Scientist: The target is methylglyoxal synthase: MRNIVLIAHDAKKTDIIDWARFNRSALASKELFATRSTGEEIIAGVGLRVNLLRHGPEGGDAQVGAMIAEGKVDLLIFFWDPLSLHPHDVDVKALLRLAVLHDVPTACNHRTADFLISSPLYRDGGLPGEAAM

The starting nanobody, numbered sequentially like the target, is: QVQLQESGGGLVQAGGSLRLSCAASGRTFISIAMGWFRQAPGKEREFVTAIIISKGKPNYADSVKGRFTISRDNAKNTAYLQMNSLKPEDTAVYYCAGYFRVGPDSPRVDPYWGQGTQVTVSS

Here is the predicted structure of the unmutated complex.
Amino acid sequence: MRNIVLIAHDAKKTDIIDWARFNRSALASKELFATRSTGEEIIAGVGLRVNLLRHGPEGGDAQVGAMIAEGKVDLLIFFWDPLSLHPHDVDVKALLRLAVLHDVPTACNHRTADFLISSPLYRDGGLPGEAAM
Amino acid sequence: QVQLQESGGGLVQAGGSLRLSCAASGRTFISIAMGWFRQAPGKEREFVTAIIISKGKPNYADSVKGRFTISRDNAKNTAYLQMNSLKPEDTAVYYCAGYFRVGPDSPRVDPYWGQGTQVTVSS
Repeated sequence: MRNIVLIAHDAKKTDIIDWARFNRSALASKELFATRSTGEEIIAGVGLRVNLLRHGPEGGDAQVGAMIAEGKVDLLIFFWDPLSLHPHDVDVKALLRLAVLHDVPTACNHRTADFLISSPLYRDGGLPGEAAM
Repeated sequence: QVQLQESGGGLVQAGGSLRLSCAASGRTFISIAMGWFRQAPGKEREFVTAIIISKGKPNYADSVKGRFTISRDNAKNTAYLQMNSLKPEDTAVYYCAGYFRVGPDSPRVDPYWGQGTQVTVSS
């Protein structure tokens, strides 16, 4: 199963919506999970099927962390705002630490997310060539 | 099963206006968003607009911004699309989309589609 987690800080919601719209056909066949606010924006702006987690401050980031720790996240799309001073937003450092620890492919900007979603390594997951890589 | 009933389409002269409505009914559901897609002959269905129910926040495709306005009546589970300054390129079948959670414990939000209503804008 191809589980993609999508999170964006408020200032990056437009960017993640634009990315999701451009890649709609690739995302439509995947299981999408998002924190409540991000997921609602993607649903309303793109029209994709999404599993809504809680709001980040209400435990949504903990739900994502648990999914990562359990090996349930194949791709993390996390557009965080480097200019944000809100300590109550999804904890960027804690989430990225878990993604690194558990070897989760992670994109934190539009261009990197484009590389990941279109990559044969992601799209083909477990192909004979992937094992040689 | 959740059903969407669309209405309000028709033939209109360029520059004219139409109002579409979409009423959701059926088994218990939680509305996350409602909106419209459109499909011209030979083309893929494209996003037009949607509104996030909890926030009342609308989103519009660039091609319709400033001309179309989406609104909702939560008491009736109904969304409305006011289409002003219509152009021939707006001609399409307009499909209501509802994004609903139908299981009380499920995080899954699925799209539900109406039957489509024809909007034809003549020059």

Colleague: Every structure and binding effect here, however plausible, is computed rather than measured.

Scientist: The first candidate makes two changes, p.Ala50Leu and p.Val109Met. Binder Ala50 rests on target Ala44, while Val109 touches target Ile43 and Leu52 and hydrogen-bonds, backbone to backbone, with Val50. What happens?

Colleague: A large predicted loss against the starting design, our reference. No reliable pose emerges. Either larger side chain might crowd the interface.

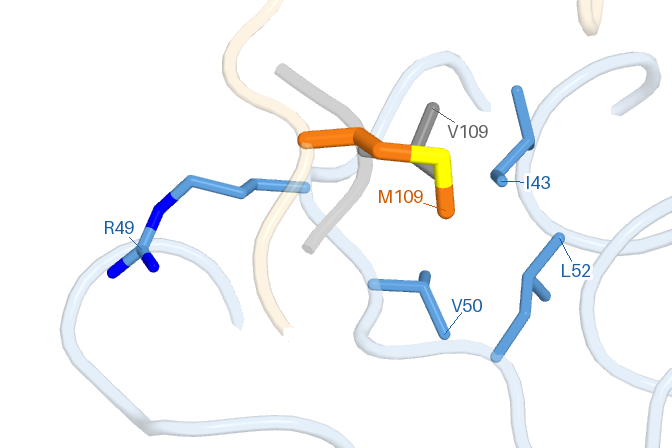
Here p.Val109Met is overlaid on the earlier pose beside target Ile43, Arg49, Val50 and Leu52, with the old side chain gray, the new one orange and target residues blue. Each close-up shows one of several predicted models, with close polar atoms joined by dashes; the discussion ignores those that don't recur across predictions.

Scientist: What about p.Ala33Ile with p.Pro107Leu? In CDR1, Ala33 grazes target Ile43 and Ala44. In CDR3, Pro107 touches target Asn51 and shares a backbone hydrogen bond with Leu52.

Colleague: That brings a predicted loss. Ile33 meets target Glu40 and Ile43, but Leu107 has no lasting contact. Binder Ser54, Lys55 and Lys57 also lose their polar links to target Glu40, Ser37 and Glu41, respectively, suggesting that the nanobody shifts.

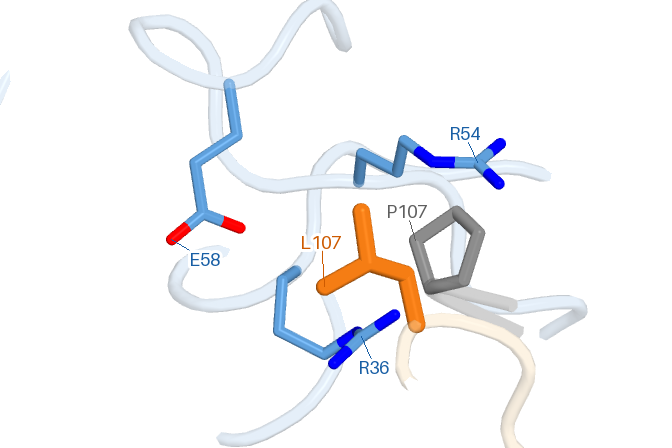
The old binder is overlaid on the new pose at p.Pro107Leu, with target Arg36, Arg54 and Glu58.

Scientist: And p.Pro107Ile alone, replacing that proline against target Asn51 and Leu52?

Colleague: The prediction is essentially unchanged, so the reference stays. Isoleucine keeps both contacts and reaches target Phe33. The backbone bond may matter more than extra nonpolar surface.

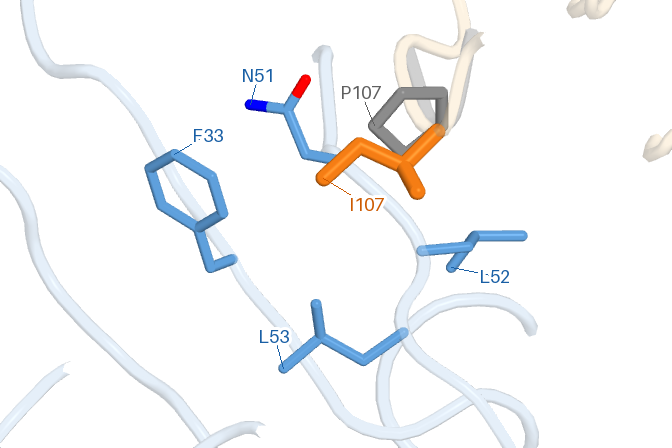
Target Phe33, Asn51, Leu52 and Leu53 are shown with p.Pro107Ile.

Scientist: Next come p.Ala33Leu and p.Arg108Asp. Ala33 brushes target Ile43 and Ala44, and Arg108 lies against target Arg49, positive beside positive.

Colleague: The predicted loss is large, with no dependable pose. Aspartate could in principle complement the target's arginine. Both candidates enlarging binder Ala33 fare poorly, hinting at limited room, but neither isolates it.

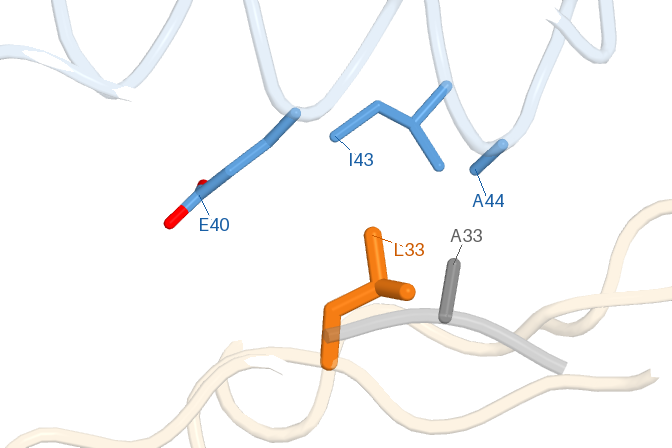
The change p.Ala33Leu appears with target Glu40, Ile43 and Ala44.

Scientist: Suppose we combine p.Ile32Arg and p.Pro111Ala. Ile32 contacts target Leu52, and Pro111 contacts target Arg49.

Colleague: Another large predicted loss, and the placement becomes uncertain. A charged arginine may suit the target's leucine poorly, though the smaller alanine could contribute too.

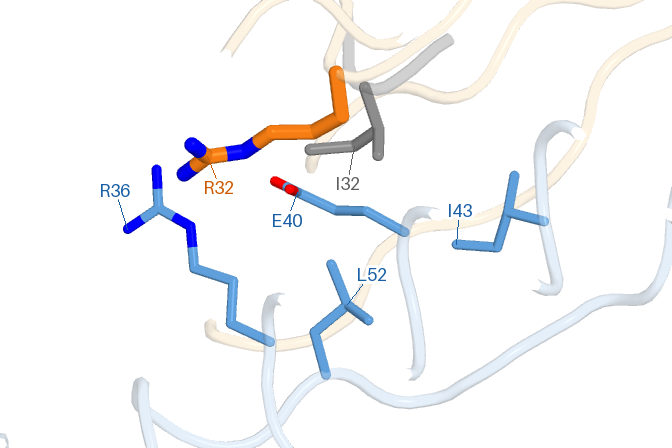
This view shows p.Ile32Arg with target Arg36, Glu40, Ile43 and Leu52.

Scientist: How does p.Val109Leu fare? The valine sits against target Ile43 and Leu52, its backbone bonded to Val50.

Colleague: This change alone causes a large predicted loss, leaving no convincing pose. Leucine is also hydrophobic, so shape probably matters: valine is shorter and branches next to the backbone, which suits an extended chain. Methionine may have the same problem.

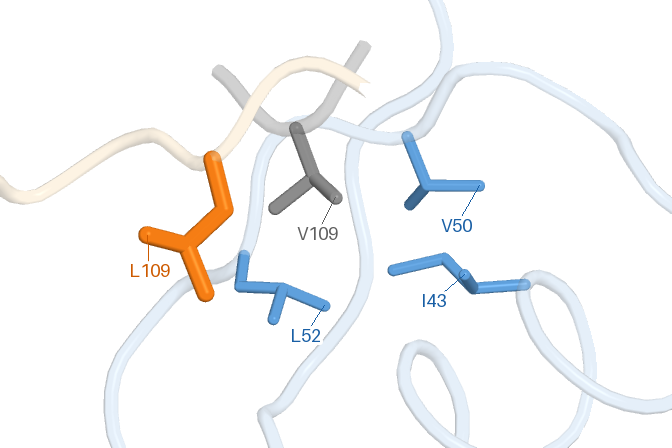
Target Ile43, Val50 and Leu52 accompany p.Val109Leu.

Scientist: In CDR2, Lys55 hydrogen-bonds to target Ser37. What does p.Lys55Thr do?

Colleague: It gives a predicted gain and becomes the reference. Thr55 has no persistent target contact. In the framework, binder Asn59 picks up target Ala44, while Phe37 leaves target Gly47. The lysine's bond seems dispensable, but the contacts don't explain the improvement.

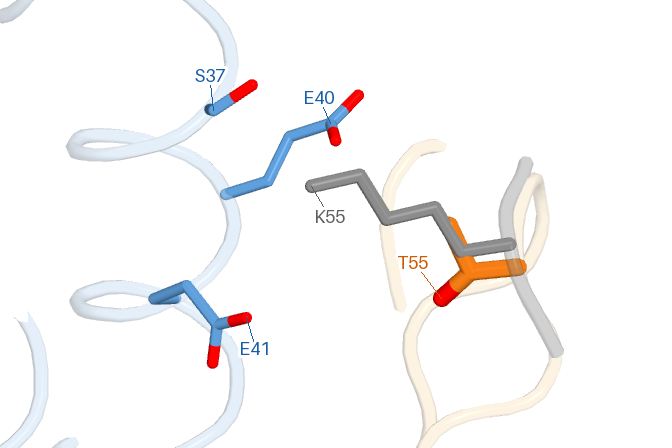
The change p.Lys55Thr is drawn with target Ser37, Glu40 and Glu41.

Scientist: From there, consider p.Ala50Ser and p.Tyr99Val. Ala50 touches target Ala44, and Tyr99 lies on target Ile43 and Gly47.

Colleague: A large loss is predicted, with no trustworthy pose. Valine may fall short of the surface the aromatic ring covers, or serine may bring an unpaired hydroxyl into a nonpolar contact.

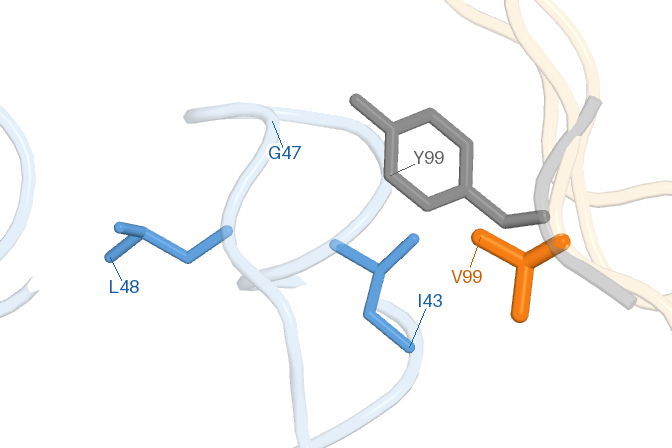
Overlaid on the earlier pose, p.Tyr99Val appears with target Ile43, Gly47 and Leu48.

Scientist: What if p.Pro107Lys puts a charge where proline meets target Asn51 and bonds to Leu52?

Colleague: The prediction hardly moves, and proline stays. Lysine keeps the backbone bond and touches target Leu53 instead of Asn51. This position seems to accept varied side chains while that bond survives.

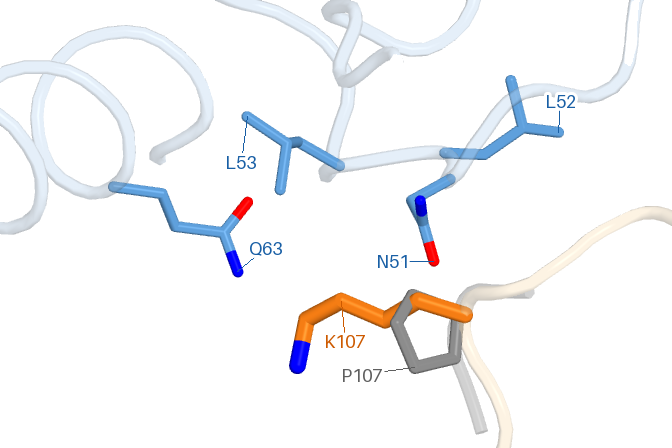
Here is p.Pro107Lys with target Asn51, Leu52, Leu53 and Gln63.

Scientist: Binder Arg101 sits near the like-charged target Arg36. What about p.Arg101Gln?

Colleague: No clear difference is predicted, so it isn't kept. Glutamine only skims target Arg36 and Leu52. Any repulsion may be mild, or its relief may be offset elsewhere.

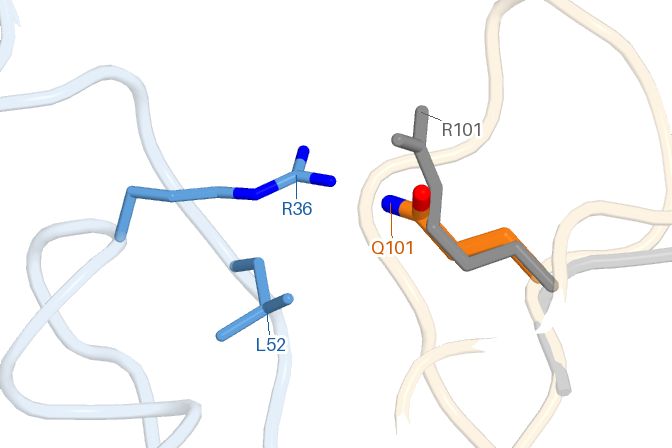
Target Arg36 and Leu52 are drawn with p.Arg101Gln.

Scientist: Take p.Gly103Asn with p.Pro104Glu, in CDR3. Neither original residue touches the target consistently.

Colleague: The pair earns a predicted gain, and both join the reference. The new residues make no steady target contact either, so direct interactions don't explain it. Loop shape or overall charge might, and neither change can be credited alone.

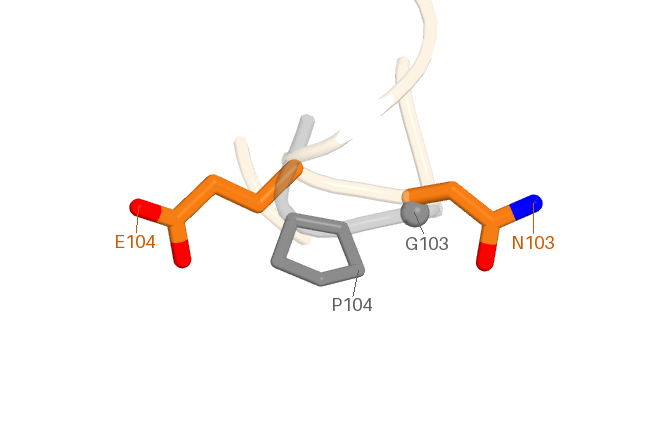
The changes p.Gly103Asn and p.Pro104Glu have no target residue close enough to draw.

Scientist: And p.Ile32Leu with p.Ile52Pro? Binder Ile32 touches target Leu52, while binder Ile52 spans Glu40, Glu41 and Ala44 on the target's helix.

Colleague: They produce a large predicted loss and no settled pose. Proline could distort CDR2 and cover less of the helix, but leucine's different branching may matter too.

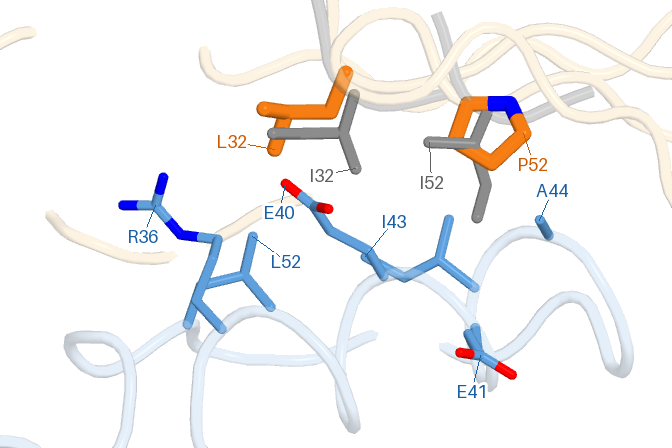
Both p.Ile52Pro and p.Ile32Leu appear with target Arg36, Glu40, Glu41, Ile43, Ala44 and Leu52.

Scientist: Now p.Pro107Ala and p.Arg108Gly. Pro107 contacts target Asn51 and Leu52, and Arg108 rests against target Arg49.

Colleague: The result is a predicted loss. Ala107 keeps proline's contacts, Gly108 forms a backbone hydrogen bond to target Asn51, and binder Ile32 reaches target Glu40. Still, the packing against target Arg49 goes, and the loop may become too flexible. Neither candidate removing this like-charge pairing improves, though both carry a second change.

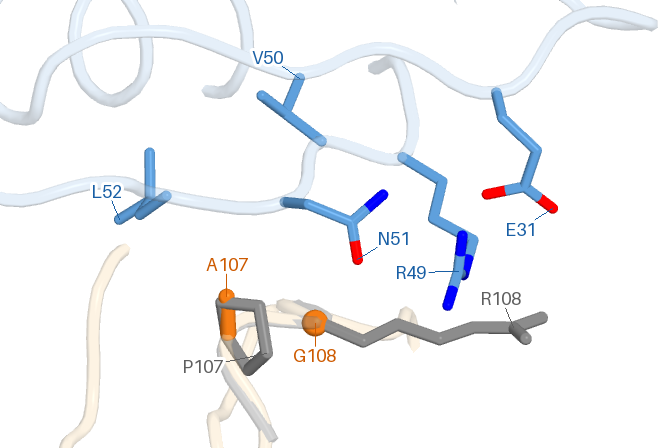
The changes p.Arg108Gly and p.Pro107Ala are shown with target Glu31, Arg49, Val50, Asn51 and Leu52.

Scientist: How about p.Pro107Ile together with p.Pro111Gln? Pro107 touches target Asn51 and bonds to Leu52, and Pro111 leans on target Arg49.

Colleague: A predicted gain makes this the reference. Ile107 keeps the backbone bond and nestles against target Phe33, Leu52 and Leu53, while Gln111 stays on Arg49. Binder Val109 trades its backbone bond to target Val50 for one to Arg49, and leaves Ile43. Binder Tyr99 moves from target Gly47 to Arg49, and binder Phe47 reaches Gly47. Replacing the prolines may let CDR3 settle differently.

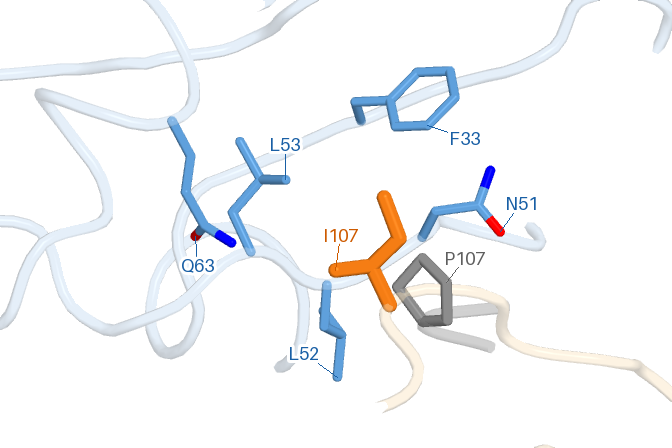
Target Phe33, Asn51, Leu52, Leu53 and Gln63 are shown around p.Pro107Ile.

Scientist: Then consider p.Ile30Val with p.Ile107Pro. Ile30 has no stable target contact, while Ile107 touches target Phe33, Leu52 and Leu53.

Colleague: They come out about level in the prediction, so the reference stands. Val30 makes no regular contact. Pro107 loses target Phe33 but keeps Leu53 and the backbone bond to Leu52. That points toward Gln111 as the source of the previous gain, without isolating it.

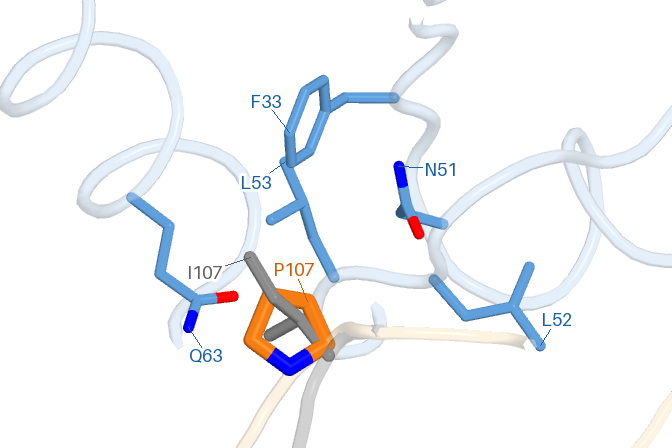
The change p.Ile107Pro appears with target Phe33, Asn51, Leu52, Leu53 and Gln63.

Scientist: Which design is best overall?

Colleague: The one carrying p.Lys55Thr, p.Gly103Asn, p.Pro104Glu, p.Pro107Ile and p.Pro111Gln, with a confidently modelled interface and a large predicted gain over the start: QVQLQESGGGLVQAGGSLRLSCAASGRTFISIAMGWFRQAPGKEREFVTAIIISTGKPNYADSVKGRFTISRDNAKNTAYLQMNSLKPEDTAVYYCAGYFRVNEDSIRVDQYWGQGTQVTVSS

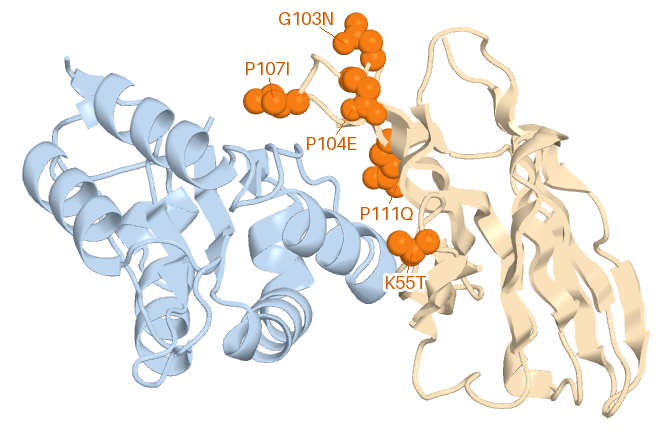
The final complex shows the target in pale blue, the binder in pale orange and side chains that differ from the start as orange spheres.

Scientist: So what does this target want from a binder?

Colleague: The predictions favor covering a helix and the loop after it. Binder Phe47, Ala50, Ile52 and Asn59 gather around target Ala44, and Lys57 forms a salt bridge with target Glu41. Aromatic Tyr99 covers target Ile43 and Arg49, and nonpolar Ile32 meets target Leu52.

Along the target's loop, from Arg49 to Leu53, they favor backbone hydrogen bonds from binder positions 107 and 109. Position 109 prefers compact valine, while 107 accepts proline, isoleucine or lysine. The best design also has threonine at 55, glutamine at 111, and asparagine and glutamate at 103 and 104.

Avoid longer side chains at binder position 109. On the weaker evidence of paired changes, be wary of enlarging Ala33, replacing Ile32, Ala50 or Ile52, or shrinking Tyr99. Removing binder arginines just because they face target arginines brings no predicted gain here.